The target was a bacterial protein containing a GNAT acetyltransferase domain, and the binder was a nanobody. The site spanned several strands and the helices and loops around them. Every structure and every effect on binding described here was predicted by computation, not measured.

Target sequence: MLFRRNRVEYSDGVIDLIPIHIGVLNRELALGHEQIWKITIHDQKQEIGQISYRDGEGRNVYYFGHIGYHIDPLYRGKHYAYRACRLLAREIRLSGKSSVVITCDPDNEASRKTCIKLGCFFERIADVPEDIYSRFEISHTKCRYIWHVESTDER

Starting nanobody: QVQLVESGGGLVQAGGSLRLSCAASGRTFSDYLMGWFRQAQGKEREFVATIGPGSGTTYYTNSVKGRFTISRDDATNTVYLQMNSLKPEDTAIYYCAASLLLFLLKPGSRAAYDYWGQGTQVTVSS

Folding the sequences together gives this model.
């Protein structure tokens, strides 16, 4: 079993991922262990967004995905979500996965473009079961993208 | 863990104003999505307003737009709800809430919030 570092920061020289949480959030969702990073412009303190990775494989993960992200409106259109996802490839492999699911609402053009730029396989638009979309107040449908991550640092 | 304590509730006449405060404990307050919910007698808890970390993007339920303003002060770990032009239908227990599930669920979703205060009563008389 590999010990994961609790405070691993990532950077590609354009953005930094700064860890802000590791653990289980909202047990009702049953998404496994959640890791959340804030996204900053490299060497700046101002948060421009967040990205999360969760390692669960339960029923709800099918619709919520393994990766979620948000870029503040002022900073959109500069590929920061794409960069943030690529920086997580190593973390994903350290958790034992070679592929993960990214989901988004069908009308979320920015997220779909990010998935396309990552080279994700578009799997389907899935209907969300009523017990899920009513309980969690999410879209009735979700696009499912499969991202096959590349090799990461083998430390 | 985050602990949340609301204050500032009370009795006010219609057309009046109140400012609710929510004091948060925790070193990472600035990383949280913060929200206000309310629960009228015999009704389910409903979304009122939310404010994000970073740029502080806000969202309001339609019935309070233009009347209520959410704000945060990360230096004092406090979130506020300024309530103007109060109406009798605003009568409720107001709850502060906090979330790190910022973008997984809609900000108005109760399920998005992991931590809740005990609530403060607001009563608006006609």
């Amino acid at each position: 079993m590999l010990f994961r570092r609790n405070r691993v920061e990532y950077s590609d020289g354009v953005i930094d991922l700064i860890p802000i949480h590791i653990g289980v959030l909202n047990r009702e969702l049953a998404l496994g262990h959640e890791q959340i990073w804030k996204i900053t412009i490299h060497d700046q303190k101002q948060e421009i967004g967040q990205i999360s990775y969760r390692d669960g494989e339960g029923r709800n993960v099918y619709y919520f995905g393994h990766i979620g992200y948000h870029i503040d409106p002022l900073y959109r259109g500069k590929h920061y979500a794409y960069r943030a996802c690529r920086l997580l490839a190593r973390e994903i492999r350290l958790s034992g996965k070679s592929s993960v699911v990214i989901t988004c609402d069908p009308d979320n053009e920015a997220s779909r473009k990010t998935c396309i730029k990552l080279g994700c396989f578009f799997e389907r638009i899935a209907d969300v079961p009523e017990d899920i979309y009513s309980r969690f107040e999410i879209s009735h449908t979700k696009c499912r993208y499969i991202w096959h991550v590349e090799s990461t640092d083998e430390r | 863990q985050v602990q949340l304590v609301e204050s500032g509730g009370g009795l006010v006449q219609a057309g009046g104003s109140l400012r609710l405060s929510c004091a948060a404990s925790g070193r990472t307050f600035s990383d949280y999505l913060m929200g206000w919910f309310r629960q009228a007698q015999g009704k389910e808890r409903e979304f009122v307003a939310t404010i994000g970390p970073g740029s502080g993007t806000t969202y309001y339920t339609n019935s309070v737009k233009g009347r209520f303003t959410i704000s945060r002060d990360d230096a004092t770990n406090t979130v506020y709800l300024q309530m103007n032009s109060l109406k009798p239908e605003d009568t409720a227990i107001y709850y502060c809430a906090a979330s790190l599930l910022l973008f997984l669920l809609k900000p108005g979703s109760r399920a998005a919030y992991d931590y809740w205060g005990q609530g403060t009563q607001v009563t608006v008389s006609s």

The target's strands presented Ile20, His21, Ile36, Gln50 and His70, its helices Leu29, Phe64 and Phe136, and its loops Glu47, Arg54 and the stretch from Asp72 to Tyr75. The nanobody, numbered sequentially along its chain, made most of its contacts through CDR3. Each trial edited the parent sequence, meaning the best design up to that point. Edited residues are always the nanobody's, and the partners they touch are the target's.

The first trial put serine in place of Asp31 in CDR1 and glutamine in place of Asp114 in CDR3. Asp31 had touched Ile20 and hydrogen-bonded to Gln50 through its backbone, close to the like charge of Glu47; Asp114 had contacted Leu25 and the Asn26 backbone. Computed binding went up, and both edits were kept. Ser31 retained the Gln50 bond and added one to Glu47, while Gln114 held only Leu25. Trading repulsion for a hydrogen bond probably helped.

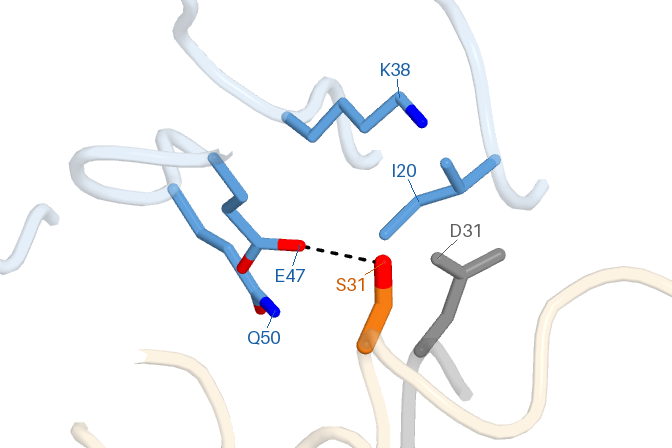
Serine in place of Asp31, with target Ile20, Lys38, Glu47 and Gln50; close-ups show old side chains gray, new ones orange and target residues blue. Each close-up shows one of several predicted models, with close polar atoms joined by dashes; the text goes by what most predictions agree on, which may be fewer bonds.

Next came threonine in place of Ser55, isoleucine in place of Leu101 and glycine in place of Phe103. Ser55, in CDR2, had hydrogen-bonded to Asp72; in CDR3, Leu101 had lain against Leu25 and Asn26, and Phe103 against Gln50, Tyr69 and His70. The trio was predicted to boost binding and entered the parent sequence. Thr55 kept the bonds and nestled against Leu74 and Tyr75, Ile101 reached Leu29, and Gly103 left room as the nanobody's Leu102 met Gln50. Any of these could have contributed.

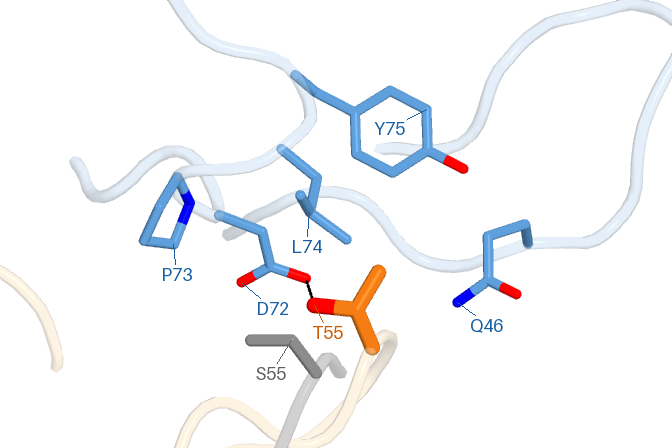
Threonine in place of Ser55, with target Asp72, Leu74 and Tyr75.

The third trial introduced aspartate in place of Gly54, which had grazed Gln46, Glu47 and Asp72, and isoleucine in place of Leu104, which had rested on Arg54 and Phe64. This design was less likely to bind, by the model. Ile104 kept the same partners, but Asp54 sat against Asp72 and the nanobody's Thr55 lost Leu74. Charge repulsion seemed the likelier cause.

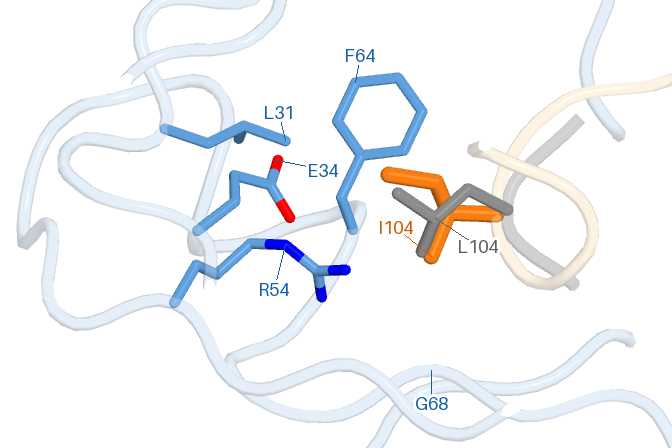
Isoleucine in place of Leu104, with target Arg54 and Phe64.

Serine in place of Thr55 was then paired with asparagine in place of Leu104, altering the contacts with the Asp72 loop and with Arg54 and Phe64. Computed binding went down. Asn104 hydrogen-bonded to the target's Thr103, Lys142 and Phe64 backbone but left Arg54, and Ser55 lost Tyr75. The new bonds may not have repaid the lost packing and the cost of shedding water.

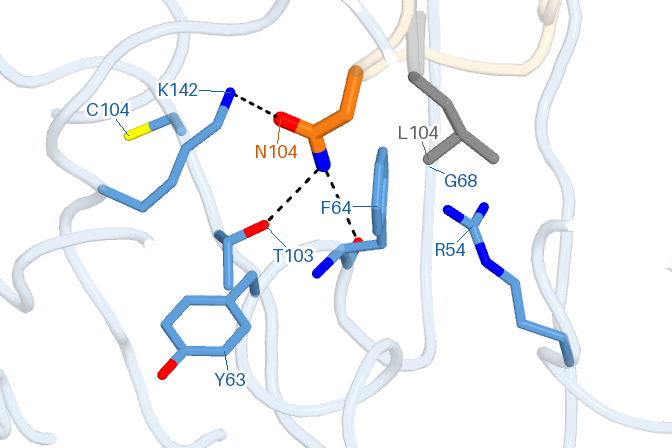
Asparagine in place of Leu104, with target Arg54, Phe64, Thr103 and Lys142.

The fifth trial used leucine in place of Thr55, the partner of Asp72, Leu74 and Tyr75, and valine in place of Ile101, which had touched Leu25, Asn26 and Leu29. The pair was predicted to diminish binding. Leu55, lacking a hydroxyl, lost the side-chain bond to Asp72 as well as the Tyr75 contact, and the shorter Val101 reached only Leu25. Both positions appeared to fit less snugly.

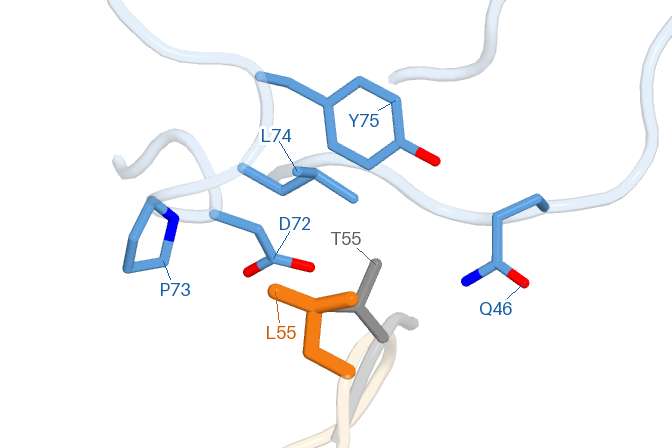
Leucine in place of Thr55, with target Asp72, Leu74 and Tyr75.

Tyrosine went in place of both Leu104, which had lain on Arg54 and Phe64, and Ser109, which had hydrogen-bonded to Glu137. By the model, the result was less likely to bind. Neither ring made more than glancing contact, so the added bulk apparently cost existing interactions without supplying new ones.

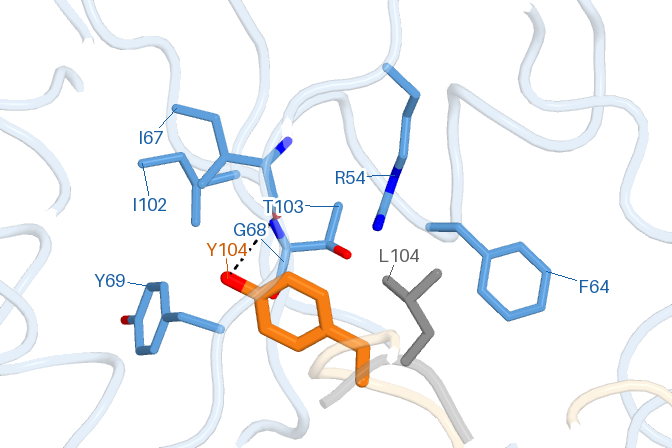
Tyrosine in place of Leu104, with target Arg54 and Phe64.

The seventh trial placed tyrosine in place of Leu100 and glycine in place of Leu105. The first leucine had covered His21, Leu25 and Ile36, the second Leu29, Phe64 and Phe136. Computed binding fell. Tyr100 stayed engaged and hydrogen-bonded to the Ile20 backbone, whereas Gly105 merely brushed Ile138. Vacating that hydrophobic patch was probably the greater loss.

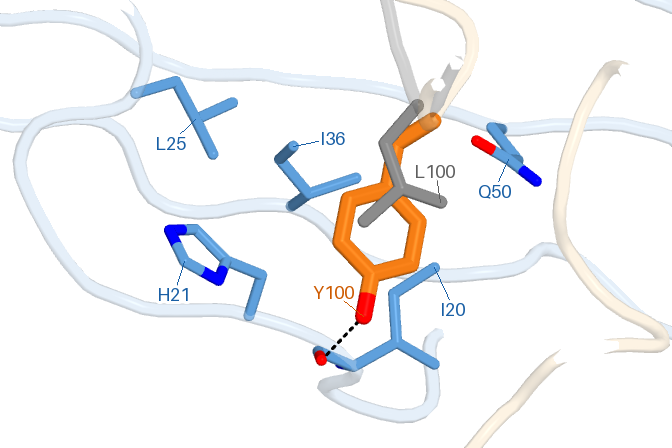
Tyrosine in place of Leu100, with target Ile20, His21, Leu25 and Ile36.

In CDR2, threonine in place of Gly54, which had only skimmed the target, accompanied glutamate in place of Thr57, which had rested on Pro73. These edits were predicted to diminish binding. Thr54 gained a bond to the Glu47 backbone and Glu57 kept Pro73, though the nanobody's Ser109 lost its bond to Glu137. The contacts offered no clear explanation.

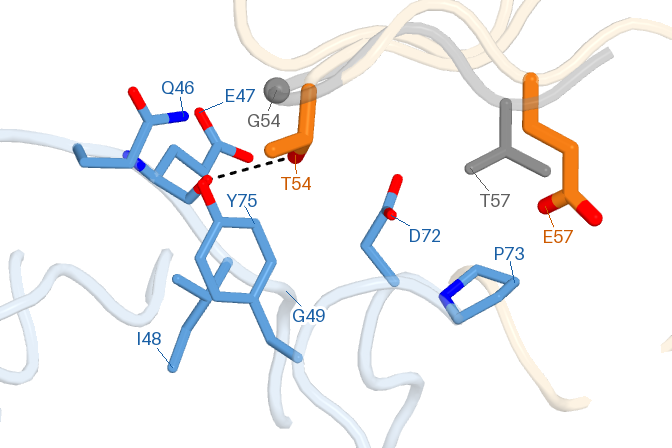
Threonine in place of Gly54 and glutamate in place of Thr57, with target Glu47, Asp72 and Pro73.

The ninth trial brought aspartate in place of Leu102, which had lain against Gln50 and His70, and serine in place of Gly108, at the fringe near Glu137. Computed binding rose, and this became the parent sequence. Asp102 formed a salt bridge with Arg54, a hydrogen bond with Ser52 and a backbone-to-backbone bond with Tyr69, and the nanobody's Ile101 now engaged Gln50. Since Ser108 remained peripheral, this polar network was the likely source of the gain, despite the nearby negative charge of the target's Glu34.

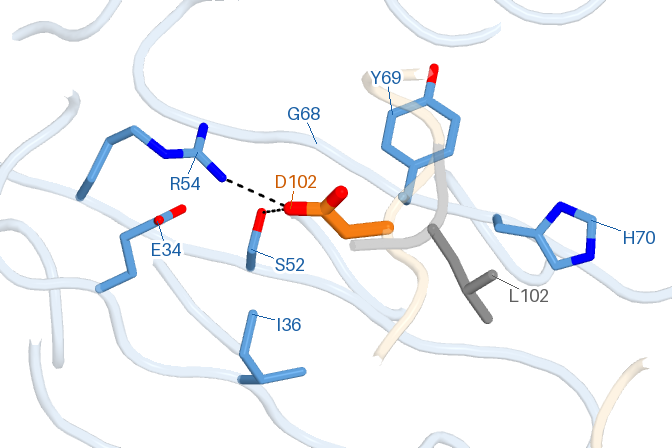
Aspartate in place of Leu102, with target Glu34, Ser52, Arg54 and Tyr69.

Histidine in place of Tyr59, which had no lasting target contact, came with glutamate in place of Gly103, which had brushed Tyr69 and His70. The design was far less likely to bind, by the model. His59 stayed clear of the target, while Glu103 pressed on both those residues and hydrogen-bonded to His70. The nanobody's Asp102 lost packing against Ser52 and its Thr57 left Pro73, suggesting that the added side chain disturbed the fit.

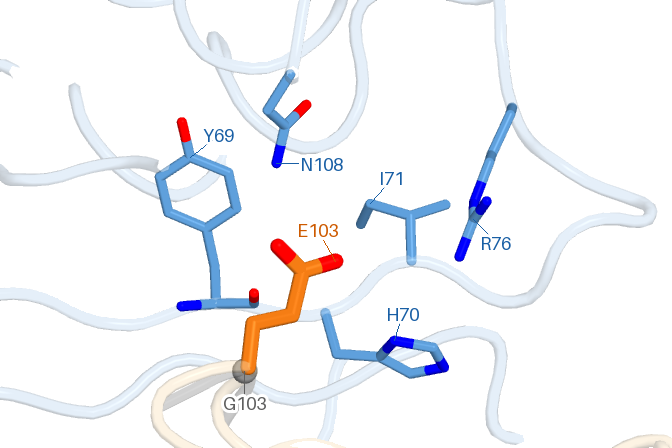
Glutamate in place of Gly103, with target Tyr69 and His70.

The eleventh trial combined serine in place of Thr55, asparagine in place of Leu104 and tyrosine in place of Ala111. Thr55 had by now been touching just Leu74 and Tyr75, Leu104 just Phe64, and Ala111 both Asn26 and Phe136. Computed binding dropped. Ser55 bonded to Asp72 but lost Tyr75, Asn104 again found polar partners, and Tyr111 reached Glu28 and Arg135. However, the nanobody's Asp102 lost its bonds to Ser52 and Tyr69, which may have outweighed the additions.

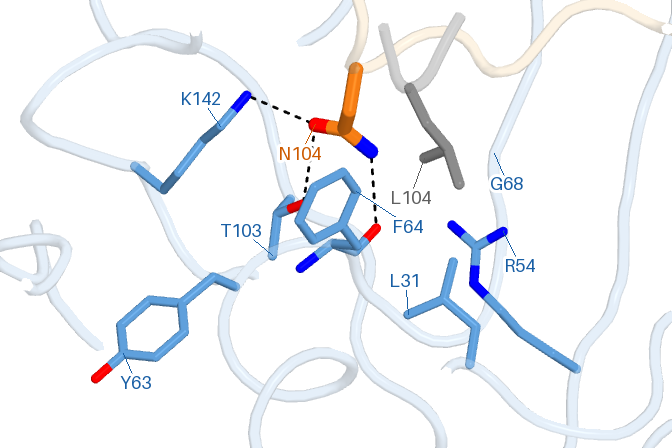
Asparagine in place of Leu104, with target Phe64, Thr103 and Lys142.

Glutamate in place of Asp102, the partner of Ser52, Arg54 and Tyr69, was tried with asparagine in place of Gly103 and leucine in place of Ser109, both only lightly engaged. Together they were predicted to diminish binding sharply. Leu109 settled on Phe136 and Glu137, but Asn103 found no steady partner, and Glu102 lay against Gln50, Gly68 and Tyr69 without the salt bridge or hydrogen bonds. Negative charge alone seemed insufficient without aspartate's shorter reach.

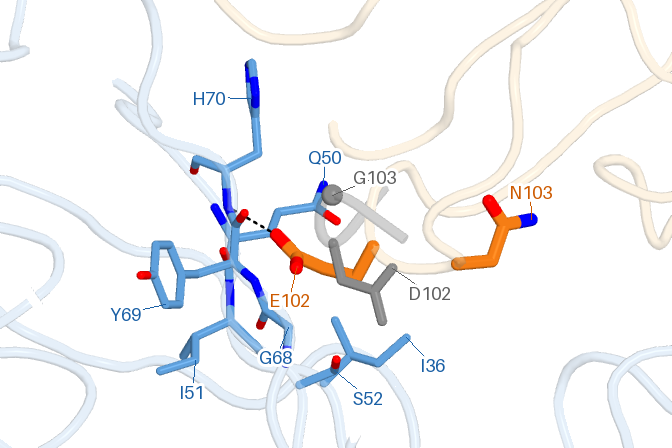
Glutamate in place of Asp102 and asparagine in place of Gly103, with target Gln50, Ser52, Gly68 and Tyr69.

The thirteenth trial had asparagine in place of Gly54, glycine in place of Asp102 and lysine in place of Leu104, changing residues beside Glu47, Arg54 and Phe64 respectively. Computed binding went down steeply. Asn54 touched Glu47 and Lys104 made hydrogen bonds to the target's backbone, but Gly102 kept only the Tyr69 bond. Losing the salt bridge while bringing a positive charge toward the target's Arg54 region could have been costly.

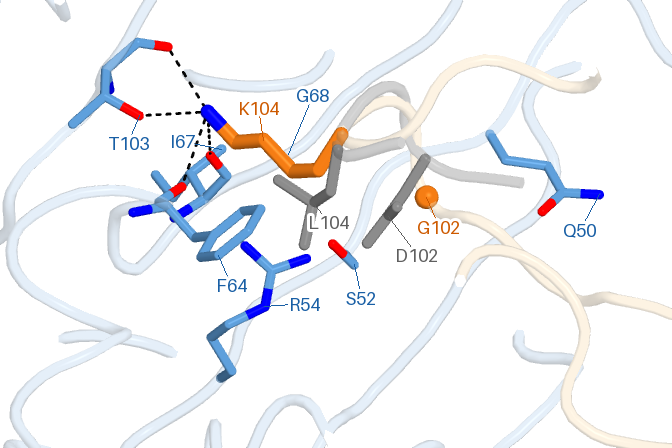
Glycine in place of Asp102 and lysine in place of Leu104, with target Ser52, Arg54, Phe64 and Thr103.

Then came arginine in place of Ser30, which had grazed Glu47, and phenylalanine in place of Leu105, which had sat among Leu29, Phe64 and Phe136. By the model, this nanobody was much less likely to bind. Arg30 made no stable contact, and Phe105 kept the patch and added Ile138. Yet the nanobody's Asp102 lost Ser52 and its Ala111 lost the bond to Asn26, so the larger ring may have displaced CDR3.

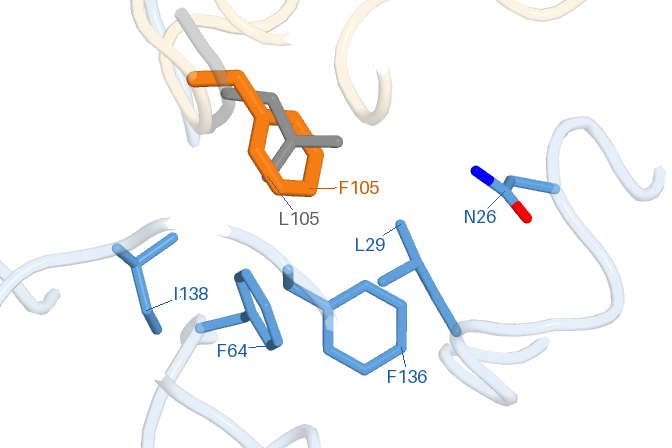
Phenylalanine in place of Leu105, with target Leu29, Phe64, Phe136 and Ile138.

The fifteenth trial set leucine in place of Asp102, the Arg54 partner, and glutamine in place of Ala112, which had skimmed Asn26. The edits were predicted to diminish binding. Leu102 only brushed Tyr69, Gln112 held no contact, and the nanobody's Leu100 and Leu105 lost Ile20 and Leu29 respectively. The aspartate may have been steadying the whole loop.

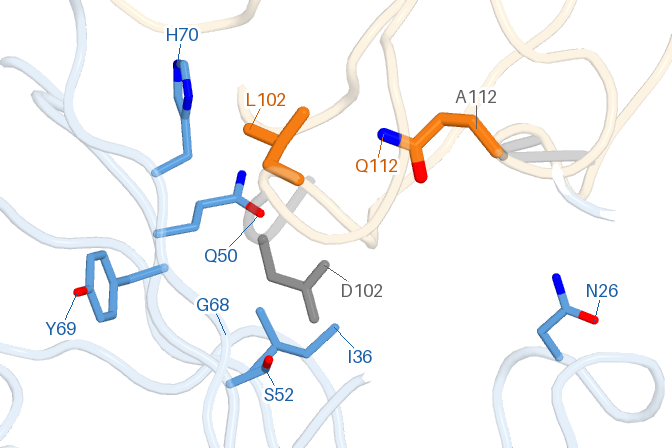
Leucine in place of Asp102 and glutamine in place of Ala112, with target Asn26, Ser52 and Tyr69.

Aspartate in place of Thr55, which had rested on Leu74 and Tyr75, was joined by phenylalanine in place of Gly103, beside Tyr69 and His70. Computed binding fell a long way. Asp55 gave up that packing and sat against the like-charged Asp72, while Phe103 touched His70 and the nanobody's Ile101 lost its bond to Gln50. Repulsion and crowding were both plausible causes.

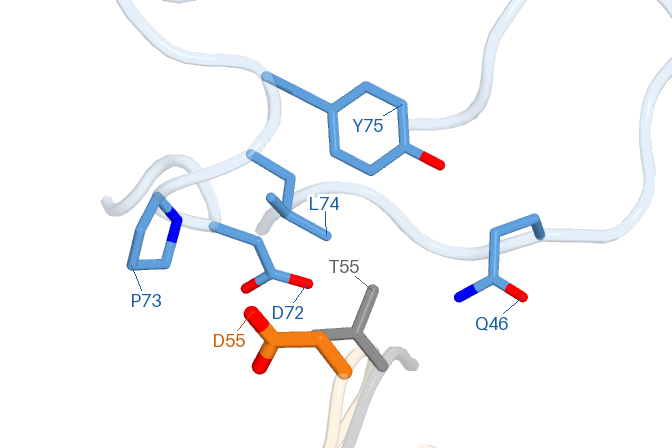
Aspartate in place of Thr55, with target Asp72, Leu74 and Tyr75.

Asparagine was next put in place of both Asp102, with its bonds to Ser52, Arg54 and Tyr69, and Leu104, which had lain on Phe64. The design was less likely to bind, by the model. Asn104 stayed on Phe64 and bonded to its backbone, but Asn102 made only faint contacts. Aspartate's shape without its charge apparently could not hold the network.

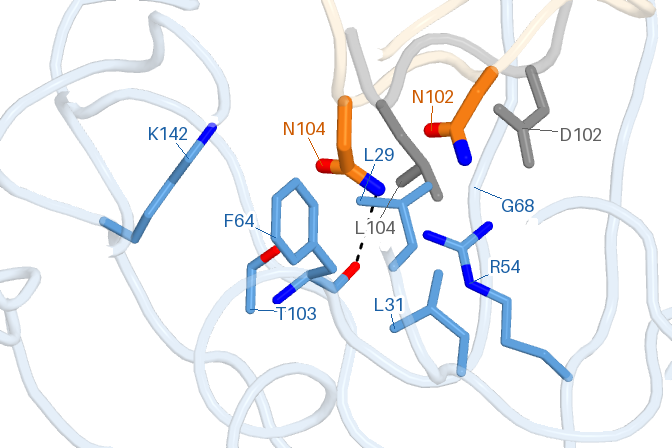
Asparagine in place of Asp102 and Leu104, with target Arg54 and Phe64.

The eighteenth trial put phenylalanine in place of Asp102, again the Arg54 partner, and alanine in place of Ser109, loosely beside Phe136 and Glu137. Computed binding went down. Ala109 touched Glu137 and Phe102 lay against His70, but the polar network was gone, as was the bond from the nanobody's Ile101 to Gln50. Aromatic packing seemed a poor substitute.

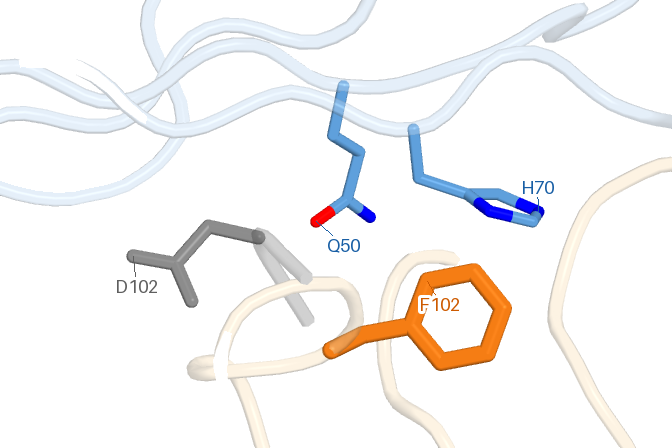
Phenylalanine in place of Asp102, with target Gln50 and His70 and the old binder laid onto the new pose.

The best design overall came from the ninth trial and carried the edits to Ser31, Thr55, Ile101, Asp102, Gly103, Ser108 and Gln114. By the model, it was far more likely to bind than the starting nanobody, and its interface was predicted with confidence.

Final nanobody: QVQLVESGGGLVQAGGSLRLSCAASGRTFSSYLMGWFRQAQGKEREFVATIGPGTGTTYYTNSVKGRFTISRDDATNTVYLQMNSLKPEDTAIYYCAASLIDGLLKPSSRAAYQYWGQGTQVTVSS

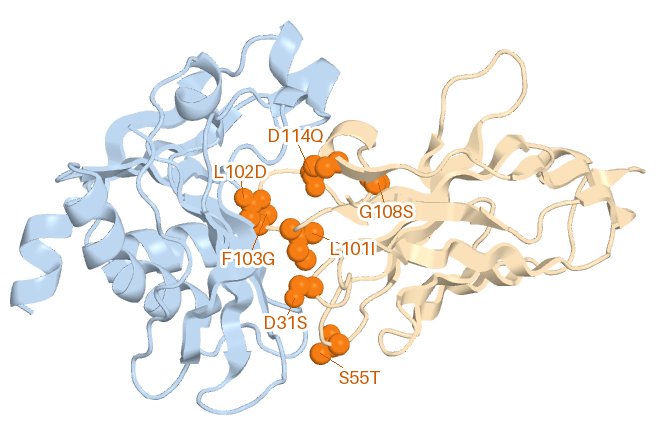
The whole final complex, with the target pale blue, the binder pale orange and side chains that differ from the start as orange spheres.

Although no edit was tested alone, the predictions favored a CDR3 with a polar anchor amid aliphatic side chains. The anchor was the nanobody's Asp102, suited in length and charge to the target's Ser52 and Arg54, with a small, flexible glycine next door at 103. Around it they favored Leu100 against the target's Ile20, His21 and Ile36, Ile101 against Gln50 and His70, Leu104 against Phe64, and Leu105 in the patch of Leu29, Phe64 and Phe136. Beyond CDR3, they favored small, neutral hydroxyl residues: Ser31 bonding to the target's Glu47, and Thr55 resting on its Leu74 and Tyr75.

The predictions argued against acidic side chains facing the target's Glu47 or Asp72. On the nanobody, they disfavored designs that replaced Asp102, added a side chain at 54 or 103, or moved away from leucine at 104 or 105. Extra contacts often came with lower computed binding, particularly when the network around Asp102 was disturbed.